A nanobody against the gamma subunit of 2-oxoacid:ferredoxin oxidoreductase

The target was the gamma subunit of a bacterial 2-oxoacid:ferredoxin oxidoreductase, or possibly one domain of it. The site combined helices, loops and the edges of strands, offering a mixture of hydrophobic and basic side chains.

Target sequence: MSDNNRVYNVLIVGVGGQGIILASDVLGRVAAAYGYDVKKNEIHGMAQRGGSVSSHVRFGKTVSSPIIRVGEADVLLSFEQLETVRYFPFLSEKGKVILNDQKILPPAVFTGKQEYPSDVIQKIKAKVPDMVVVDGISVAERLGNPRVVNVIFLGVLSKYLDIPVEVYEKVLRESLKPKLVDINLKAFHEGRSLAS

Starting nanobody: QVQLQESGGGLVQAGGSLRLSCAASGTTSGITAMGWYRQAPGKEREFVAAIDLFGGTNYADSVKGRFTISRDNAKNTVYLQMNSLKPEDTAVYYCAVEWHSQRNGELRLYWGQGTQVTVSS

The two are predicted to dock like this:
């Protein structure tokens, strides 16, 4: 049995303004710092702010395309409840779902007056019972900085990837302004503790 | 890519019922939501109903309680049961699907050709 080219497919989704692109950029830098070949692509809905956003992040020994195919995501990291449903077709049979428990009514492809459904998480859990759900806003507020939600989820995500914690820490130290490093390292480690 | 085949339209008297169907074929694994719009002569196309991958539904106020949307995911088919029809429901009804392209991941909206529903008084 040979180790061959394992490619990790991470799909990060949400609504514009939730830091989807930043989360995917940091993950890409982490994978590259670990020595992986990395390909990424971002897809925006009809509007850049307030619209549907997806970021495809693929990494492994050799990656030939930036696009995750339907049914091939190893992890669906979603920052918004209904966007999880919208991008669910990408999840592989053994794929993991990580959800930020936030409701932002996404732009409707089917236009009409809409109320946010109350049962979205329950419906997803029926299909993916081991989904990790975190109220990222509340966690970030307790840490004292509302802008660290995406790093909290990077911490959760790190438990499903084969990249050591030290690589994440190095990238965070190198990528952030010095005054922001400590709070983001705390956010990352808080996320790791929430994954169990 | 995705092809849509609508059926079930026709002429019906006020108070009657019709059932519309729309079957999707082709590369259907990326379909997320399916639904119906309608367009009466001289009016803009308006939303009627939609159903998401997990069965979550949304209805225009004008049809709530009279129309029911459902889907069969195994057949990639969406249905619109229209009860207590009124002359105001007269329109061309268009099937629409939300679909992720397998080629580039892009989210797209596809439309059927429409089926006429006419409600006589």
């Amino acid at each position: 049995m040979s180790d061959n080219n394992r490619v990790y497919n991470v799909l990060i989704v949400g609504v514009g303004g939730q830091g989807i692109i930043l989360a995917s950029d940091v993950l890409g830098r982490v994978a590259a710092a670990y020595g992986y070949d990395v390909k990424k692509n971002e897809i925006h809905g009809m509007a850049q702010r307030g619209g549907s956003v997806s970021s495809h992040v693929r990494f492994g020994k050799t990656v030939s395309s930036p696009i995750i195919r339907v049914g091939e995501a190893d992890v669906l990291l979603s920052f918004e409840q209904l966007e999880t449903v919208r991008y669910f077709p990408f999840l592989s049979e053994k794929g993991k779902v990580i959800l930020n428990d936030q409701k932002i009514l996404p732009p409707a492809v089917f236009t009409g007056k809409q109320e946010y459904p109350s049962d979205v998480i329950q419906k997803i859990k029926a299909k993916v019972p081991d989904m990790v759900v975190v109220d990222g806003i509340s966690v970030a507020e307790r840490l004292g900085n509302p802008r660290v939600v995406n790093v909290i989820f990077l911490g959760v995500l790190s438990k499903y990837l084969d990249i050591p914690v030290e690589v994440y820490e190095k990238v965070l130290r190198e990528s952030l302004k010095p005054k922001l490093v400590d709070i983001n390292l705390k956010a990352f480690h808080e996320g790791r503790s929430l994954a169990s | 890519q995705v092809q849509l085949q609508e059926s079930g339209g026709g002429l019906v008297q006020a108070g009657g019922s019709l059932r519309l169907s729309c079957a999707a074929s082709g590369t259907t694994s990326g379909i997320t939501a399916m639904g119906w719009y309608r367009q009466a002569p001289g009016k803009e196309r308006e939303f009627v109903a939609a159903i998401d991958l997990f069965g979550g539904t949304n209805y225009a106020d004008s049809v709530k309680g009279r129309f029911t949307i459902s889907r069969d995911n195994a057949k990639n088919t969406v249905y619109l049961q229209m009860n207590s029809l009124k002359p105001e429901d007269t329109a061309v009804y268009y099937c629409a699907v939300e679909w992720h392209s397998q080629r580039n991941g892009e989210l797209r909206l596809y439309w059927g050709q429409g089926t006429q529903v006419t409600v006589s008084s």

Numbering is sequential along each chain and follows no antibody scheme. All structures and binding outcomes here were computed, not measured.

On the target, a helical stretch from Val85 to Phe90 faced the nanobody's CDR loops, and a helix carrying Lys123, Ile124 and Lys127 lay against CDR2. The target loop bearing Val109 and Phe110 reached the framework, while Val70 sat beside CDR3. Each variant was made from and compared with the reference, the best design so far, which was initially the starting nanobody.

The first variant changed Glu98 to Pro in CDR3. The glutamate formed a salt bridge with target Arg86 and lay against Val109. Predicted binding deteriorated sharply, and no reliable pose emerged. Proline cannot pair with arginine and also restricts the backbone, so either effect could have been responsible.

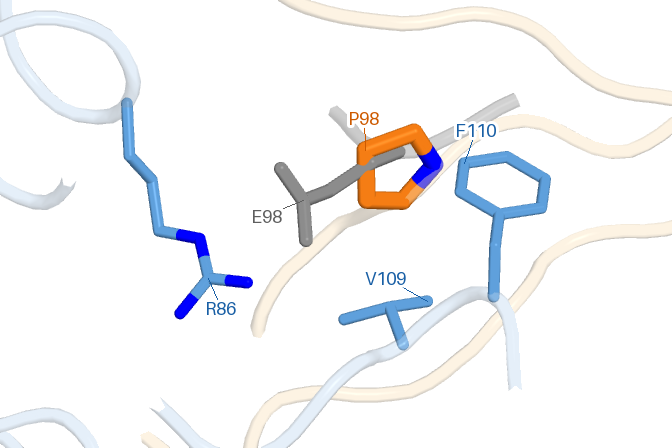
Glu98 to Pro, laid onto the earlier pose near Arg86, Val109 and Phe110, with the old side chain gray, the new one orange and target residues blue. Only one of the repeated predictions is pictured each time, with dashes for its possible hydrogen bonds; the text follows the consensus of the predictions, so the two can differ.

Next came Gly35 to Ala in CDR1 with Leu53 to Pro in CDR2. The glycine only grazed target Phe110, while the leucine rested on Phe88 and Pro89. In the model, binding fell far below the reference. Ala35 now met Phe110, but the nanobody's Tyr37 lost its packing on that ring, and Pro53 barely reached the target. A new hydrogen bond from binder Gln102 to the Val70 backbone did not compensate. Crowding around Phe110 and loss of the leucine's packing were both plausible causes.

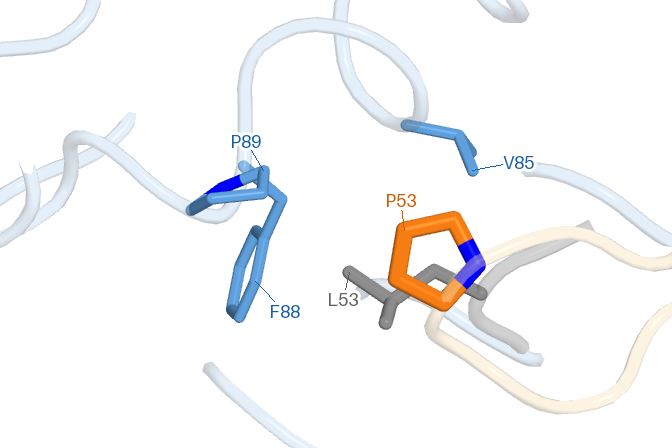
Leu53 to Pro beside target Val85, Phe88 and Pro89.

Another variant combined Met34 to Gly in CDR1 with Leu107 to Asp in CDR3. The methionine hardly touched target Phe110, and the leucine lay against Arg86. The pair was predicted to be strongly unfavorable, and the complex could not be placed with confidence. Aspartate might seem a natural partner for arginine, but it removed a hydrophobic surface, while glycine at 34 may have hollowed out the nanobody's core.

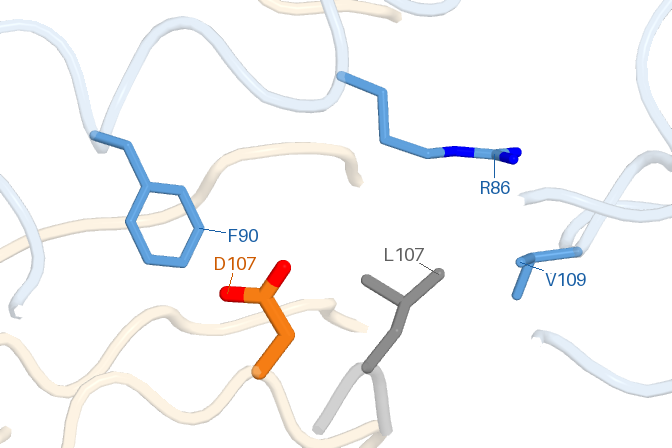
Leu107 to Asp, superimposed on the earlier pose, with target Arg86, Phe90 and Val109.

Gly56 to Leu in CDR2 was paired with Val97 to Tyr in CDR3. The original residues made only glancing contact, with target Lys123 and Phe110 respectively. Predicted affinity stood below that of the reference. Leu56 reached Pro117 and Lys123, and the backbone of binder Phe54 gained a hydrogen bond to Lys123. However, Tyr97 added no contact, and binder Tyr37 lost its hydrogen bond to the Val109 backbone. The gains in CDR2 may have been outweighed by that disturbance at the framework.

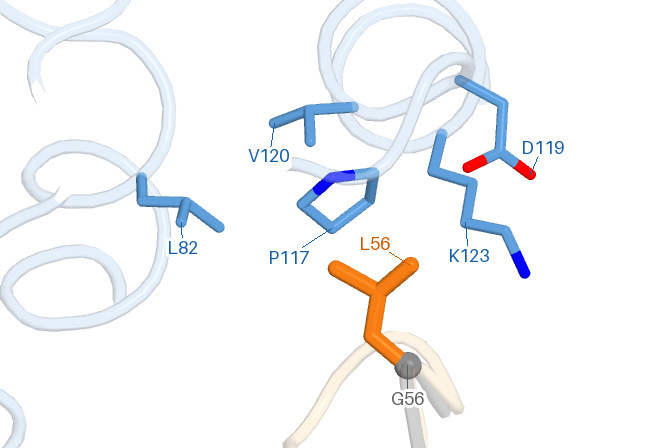
Gly56 to Leu near target Pro117, Val120 and Lys123.

Gly105 to Ser altered a CDR3 residue that brushed target Ile43 and Ile67. Modelled binding weakened. The serine settled against Phe90, but the same Tyr37 hydrogen bond disappeared, as did the contact of binder Gln102 with Val70. The glycine may have allowed a loop shape that serine could not easily adopt.

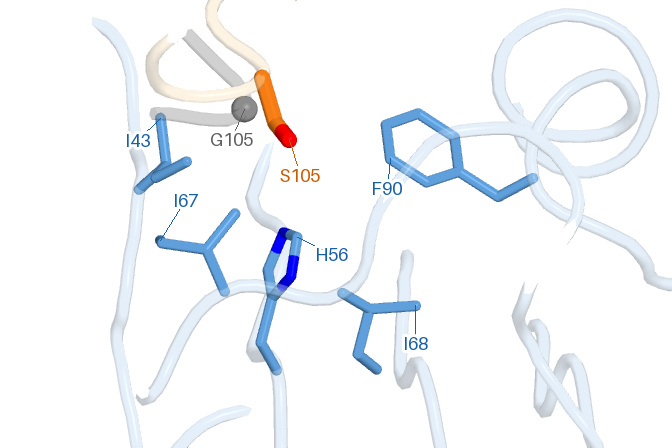
Gly105 to Ser among target Ile43, Ile67 and Phe90.

Gln102 to Asn shortened a CDR3 side chain that rested on target Val70. Per the model, binding moved upward, and this variant became the reference. Asn102 contacted both Arg69 and Val70 and hydrogen-bonded to the Val70 backbone. Elsewhere in the nanobody, Thr32 gave up contact with Pro89 but gained a hydrogen bond to the Arg86 backbone, and His100 now packed against Arg86. The shorter amide seemed to fit the target loop while letting its neighbours sit more closely.

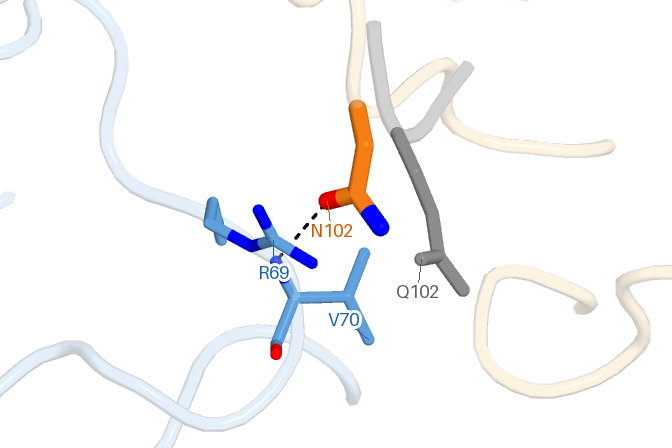
Gln102 to Asn beside target Arg69 and Val70.

Glu98 to Leu replaced the salt-bridge partner of target Arg86, which in this reference also touched Val109 and Phe110. The prediction was strongly unfavorable, with no dependable pose. Leucine is of similar size and lacks proline's backbone restriction, so the two results together pointed to the carboxylate as the feature that mattered.

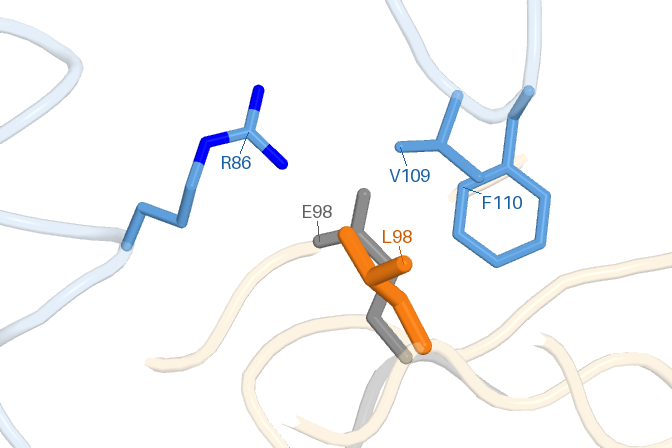
Glu98 to Leu, overlaid on the earlier pose, with target Arg86, Val109 and Phe110.

In CDR1, Thr32 to Pro changed a residue that lay against target Arg86 and hydrogen-bonded to its backbone. Computed affinity stood far below the reference. Proline touched Arg86 and Pro89 but had no hydrogen bond to donate. Binder Trp99 and Glu106 picked up contacts, while Leu53, His100 and Asn102 each lost some. Removing the polar anchor apparently let the interface shift into a poorer arrangement.

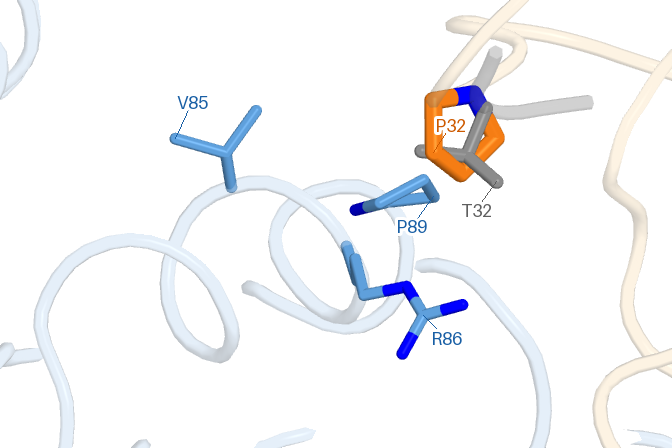
Thr32 to Pro next to target Val85, Arg86 and Pro89.

Ser29 to Asp in CDR1 came with Phe54 to Leu in CDR2. The serine skimmed target Val70 and Pro89, whereas the phenylalanine nestled among Val85, Phe88, Lys123, Ile124 and Lys127. Predicted binding dropped steeply. Both replacements kept the same neighbours, but binder Thr32 lost its hydrogen bond and His100 its packing on Arg86. Leucine may have filled the hydrophobic pocket less well than the ring, although the added charge at 29 could also have contributed.

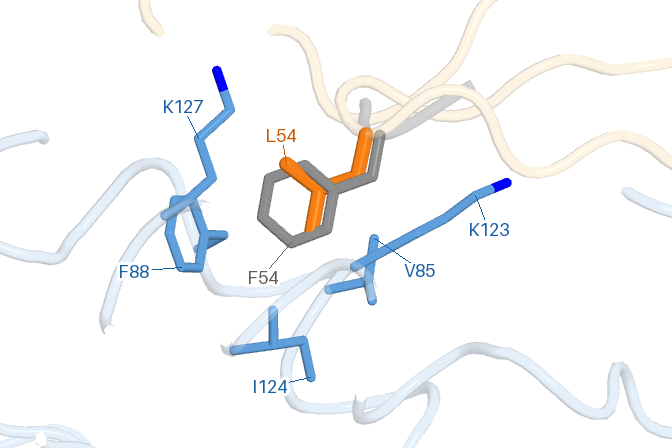
Phe54 to Leu among target Val85, Phe88, Lys123, Ile124 and Lys127.

Phe54 to Leu was then combined with His100 to Phe in CDR3. Phe54 occupied the pocket just described, and the histidine hydrogen-bonded to the target's Arg86 backbone while touching Arg86, Tyr87 and Phe90. Modelled binding again moved far downward. Both new residues retained their packing partners, but Phe100 could not make the hydrogen bond. That loss offered one explanation, and the leucine shared with the previous variant offered another.

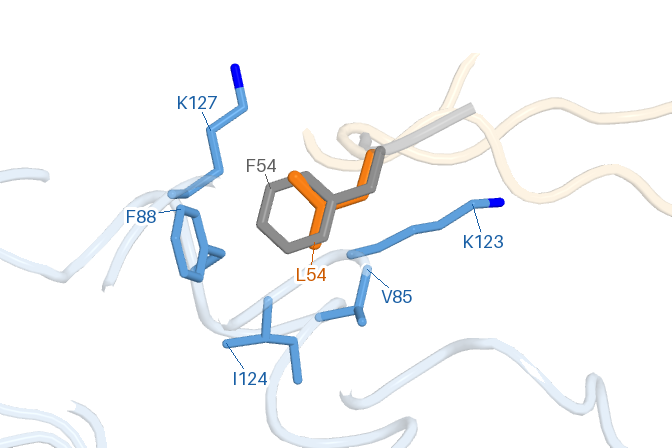
Phe54 to Leu, from the variant also carrying His100 to Phe, with target Val85, Phe88, Lys123, Ile124 and Lys127.

Gly55 to Phe and Gly56 to Asn replaced adjacent CDR2 residues that barely reached target Lys123. The prediction was favorable, and this variant, still carrying Asn102, became the reference. Asn56 lay against Pro117 and hydrogen-bonded to Lys123. Phe55 remained peripheral, and binder Leu53 lost contact with Phe88. An amide suits a lysine neighbour, making Asn56 the likelier contributor, but neither mutation was tested alone.

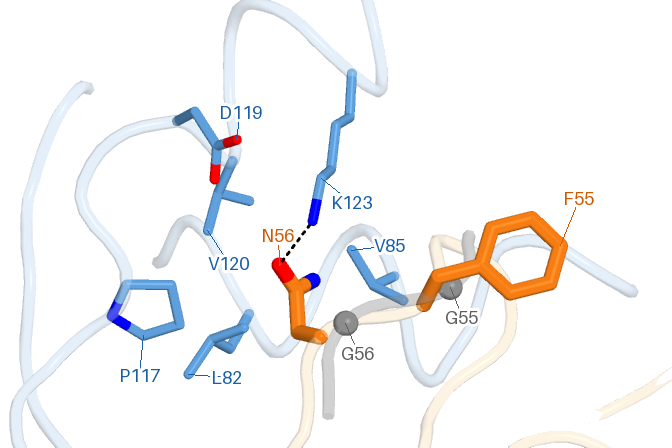
Gly55 to Phe and Gly56 to Asn near target Pro117, Val120 and Lys123.

Phe55 to Tyr was tried with Tyr59 to Val, also in CDR2. The phenylalanine just grazed target Lys123, and Tyr59 had no persistent contact. Predicted affinity stood about level with the reference, which was retained. Neither replacement engaged the target any further, consistent with both positions lying outside the main interface.

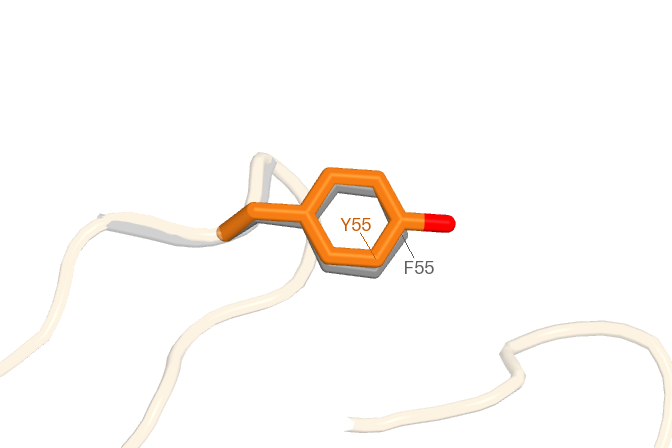
Phe55 to Tyr, with no target residue near enough to be drawn.

Asn58 to Asp in CDR2 accompanied Asn104 to His in CDR3. Asn58 rested on target Gln114, while Asn104 lightly touched Asn41, Ile43 and Ile67. Computed binding declined. The contacts were essentially unchanged and did not explain the result.

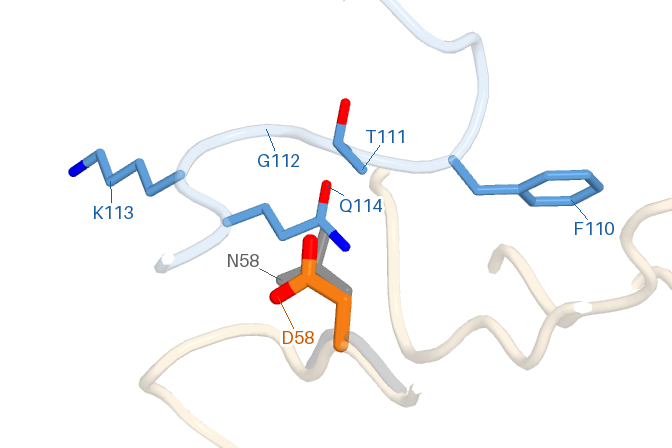
Asn58 to Asp beside the target loop from Phe110 to Gln114.

Phe55 to Trp and Asn102 to Trp changed, respectively, the marginal neighbour of target Lys123 and the amide that engaged Arg69 and Val70. Per the model, binding fell a long way. Trp55 stayed at the edge, while Trp102 made no lasting contact. The Thr32 hydrogen bond and His100 packing that had arrived with Asn102 also vanished. The indole was probably too bulky for position 102, though an effect from position 55 could not be excluded.

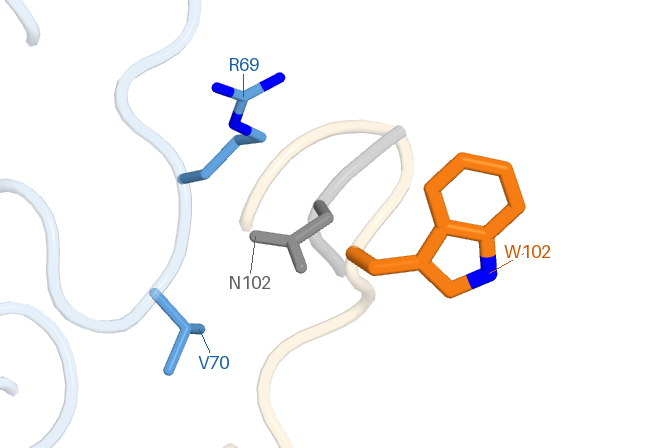
Asn102 to Trp near target Arg69 and Val70.

Leu53 to Val was paired with His100 to Tyr. The leucine contacted target Pro89, and the histidine held the Arg86 backbone while lying against Tyr87 and Phe90. The combination was predicted to be very unfavorable. Val53 only brushed Val85 and Phe88. Tyr100 kept Phe90 but otherwise turned to His56 and Val70 of the target, and both its own position and binder Thr32 lost their hydrogen bonds to Arg86. As with phenylalanine, a larger ring seemed unable to replace histidine's polar contact, although the shorter residue at 53 may have shared the blame.

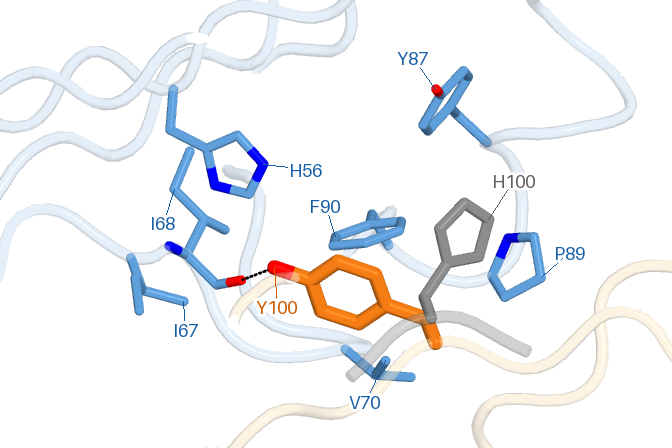
His100 to Tyr among target His56, Val70, Tyr87 and Phe90.

Gly35 to Ser came with Leu107 to Tyr. The glycine lay just within reach of target Phe110, and the leucine touched Met46 and Arg86. Predicted affinity stood far below the reference. Tyr107 kept both partners and added a hydrogen bond to Arg86, but Ser35 made no stable contact. In the nanobody, Ala33 lost Phe110, and Thr32 and Tyr37 lost their hydrogen bonds to the target backbone. As with alanine, a side chain at 35 may have crowded Phe110, or the tyrosine may have shifted the interface.

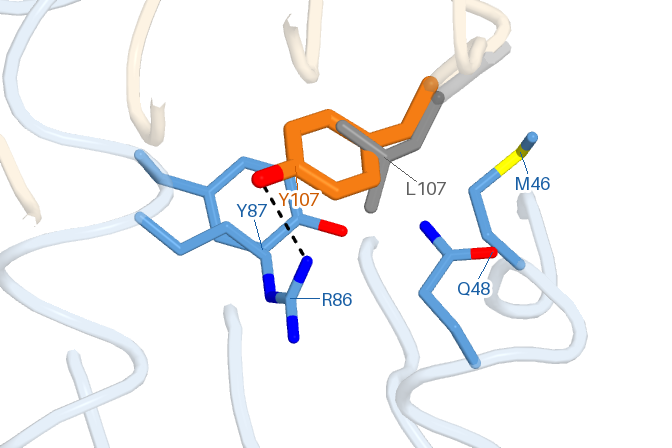
Leu107 to Tyr beside target Met46, Gln48, Arg86 and Tyr87.

The best design overall carried Gly55 to Phe, Gly56 to Asn and Gln102 to Asn. Its predicted binding was far better than that of the starting nanobody, and its interface was modelled with confidence.

Final nanobody: QVQLQESGGGLVQAGGSLRLSCAASGTTSGITAMGWYRQAPGKEREFVAAIDLFFNTNYADSVKGRFTISRDNAKNTVYLQMNSLKPEDTAVYYCAVEWHSNRNGELRLYWGQGTQVTVSS

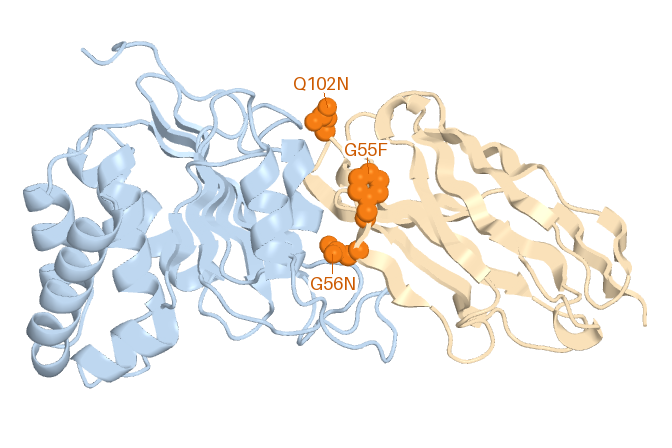
The whole final complex, with the target pale blue, the binder pale orange and the side chains that differ from the start as orange spheres.

The predictions favored a binder that surrounded target Arg86, with glutamate at 98 for the salt bridge, threonine at 32 and histidine at 100 for backbone hydrogen bonds, and leucine at 107 alongside. Target Phe110 sat among binder Ala33, Tyr37, Phe47, Ala50, Ala96 and Leu109, apparently best with glycine left at 35 and with Tyr37 bonded to the Val109 backbone. In CDR2, the favored designs kept leucine at 53 against Pro89 and phenylalanine at 54 between the target's helices. Asparagine suited position 102 beside Val70 and probably position 56 beside Lys123, while 55 and 59 showed some tolerance. The evidence was firmest at 32, 98, 102 and 105, which were mutated alone. The predictions argued against removing the charge at 98, putting proline at 32, replacing Gly105 with serine or, less certainly, putting larger rings at 100 and 102. New contacts did not pay when they came at the cost of the established hydrogen bonds to the target's backbone.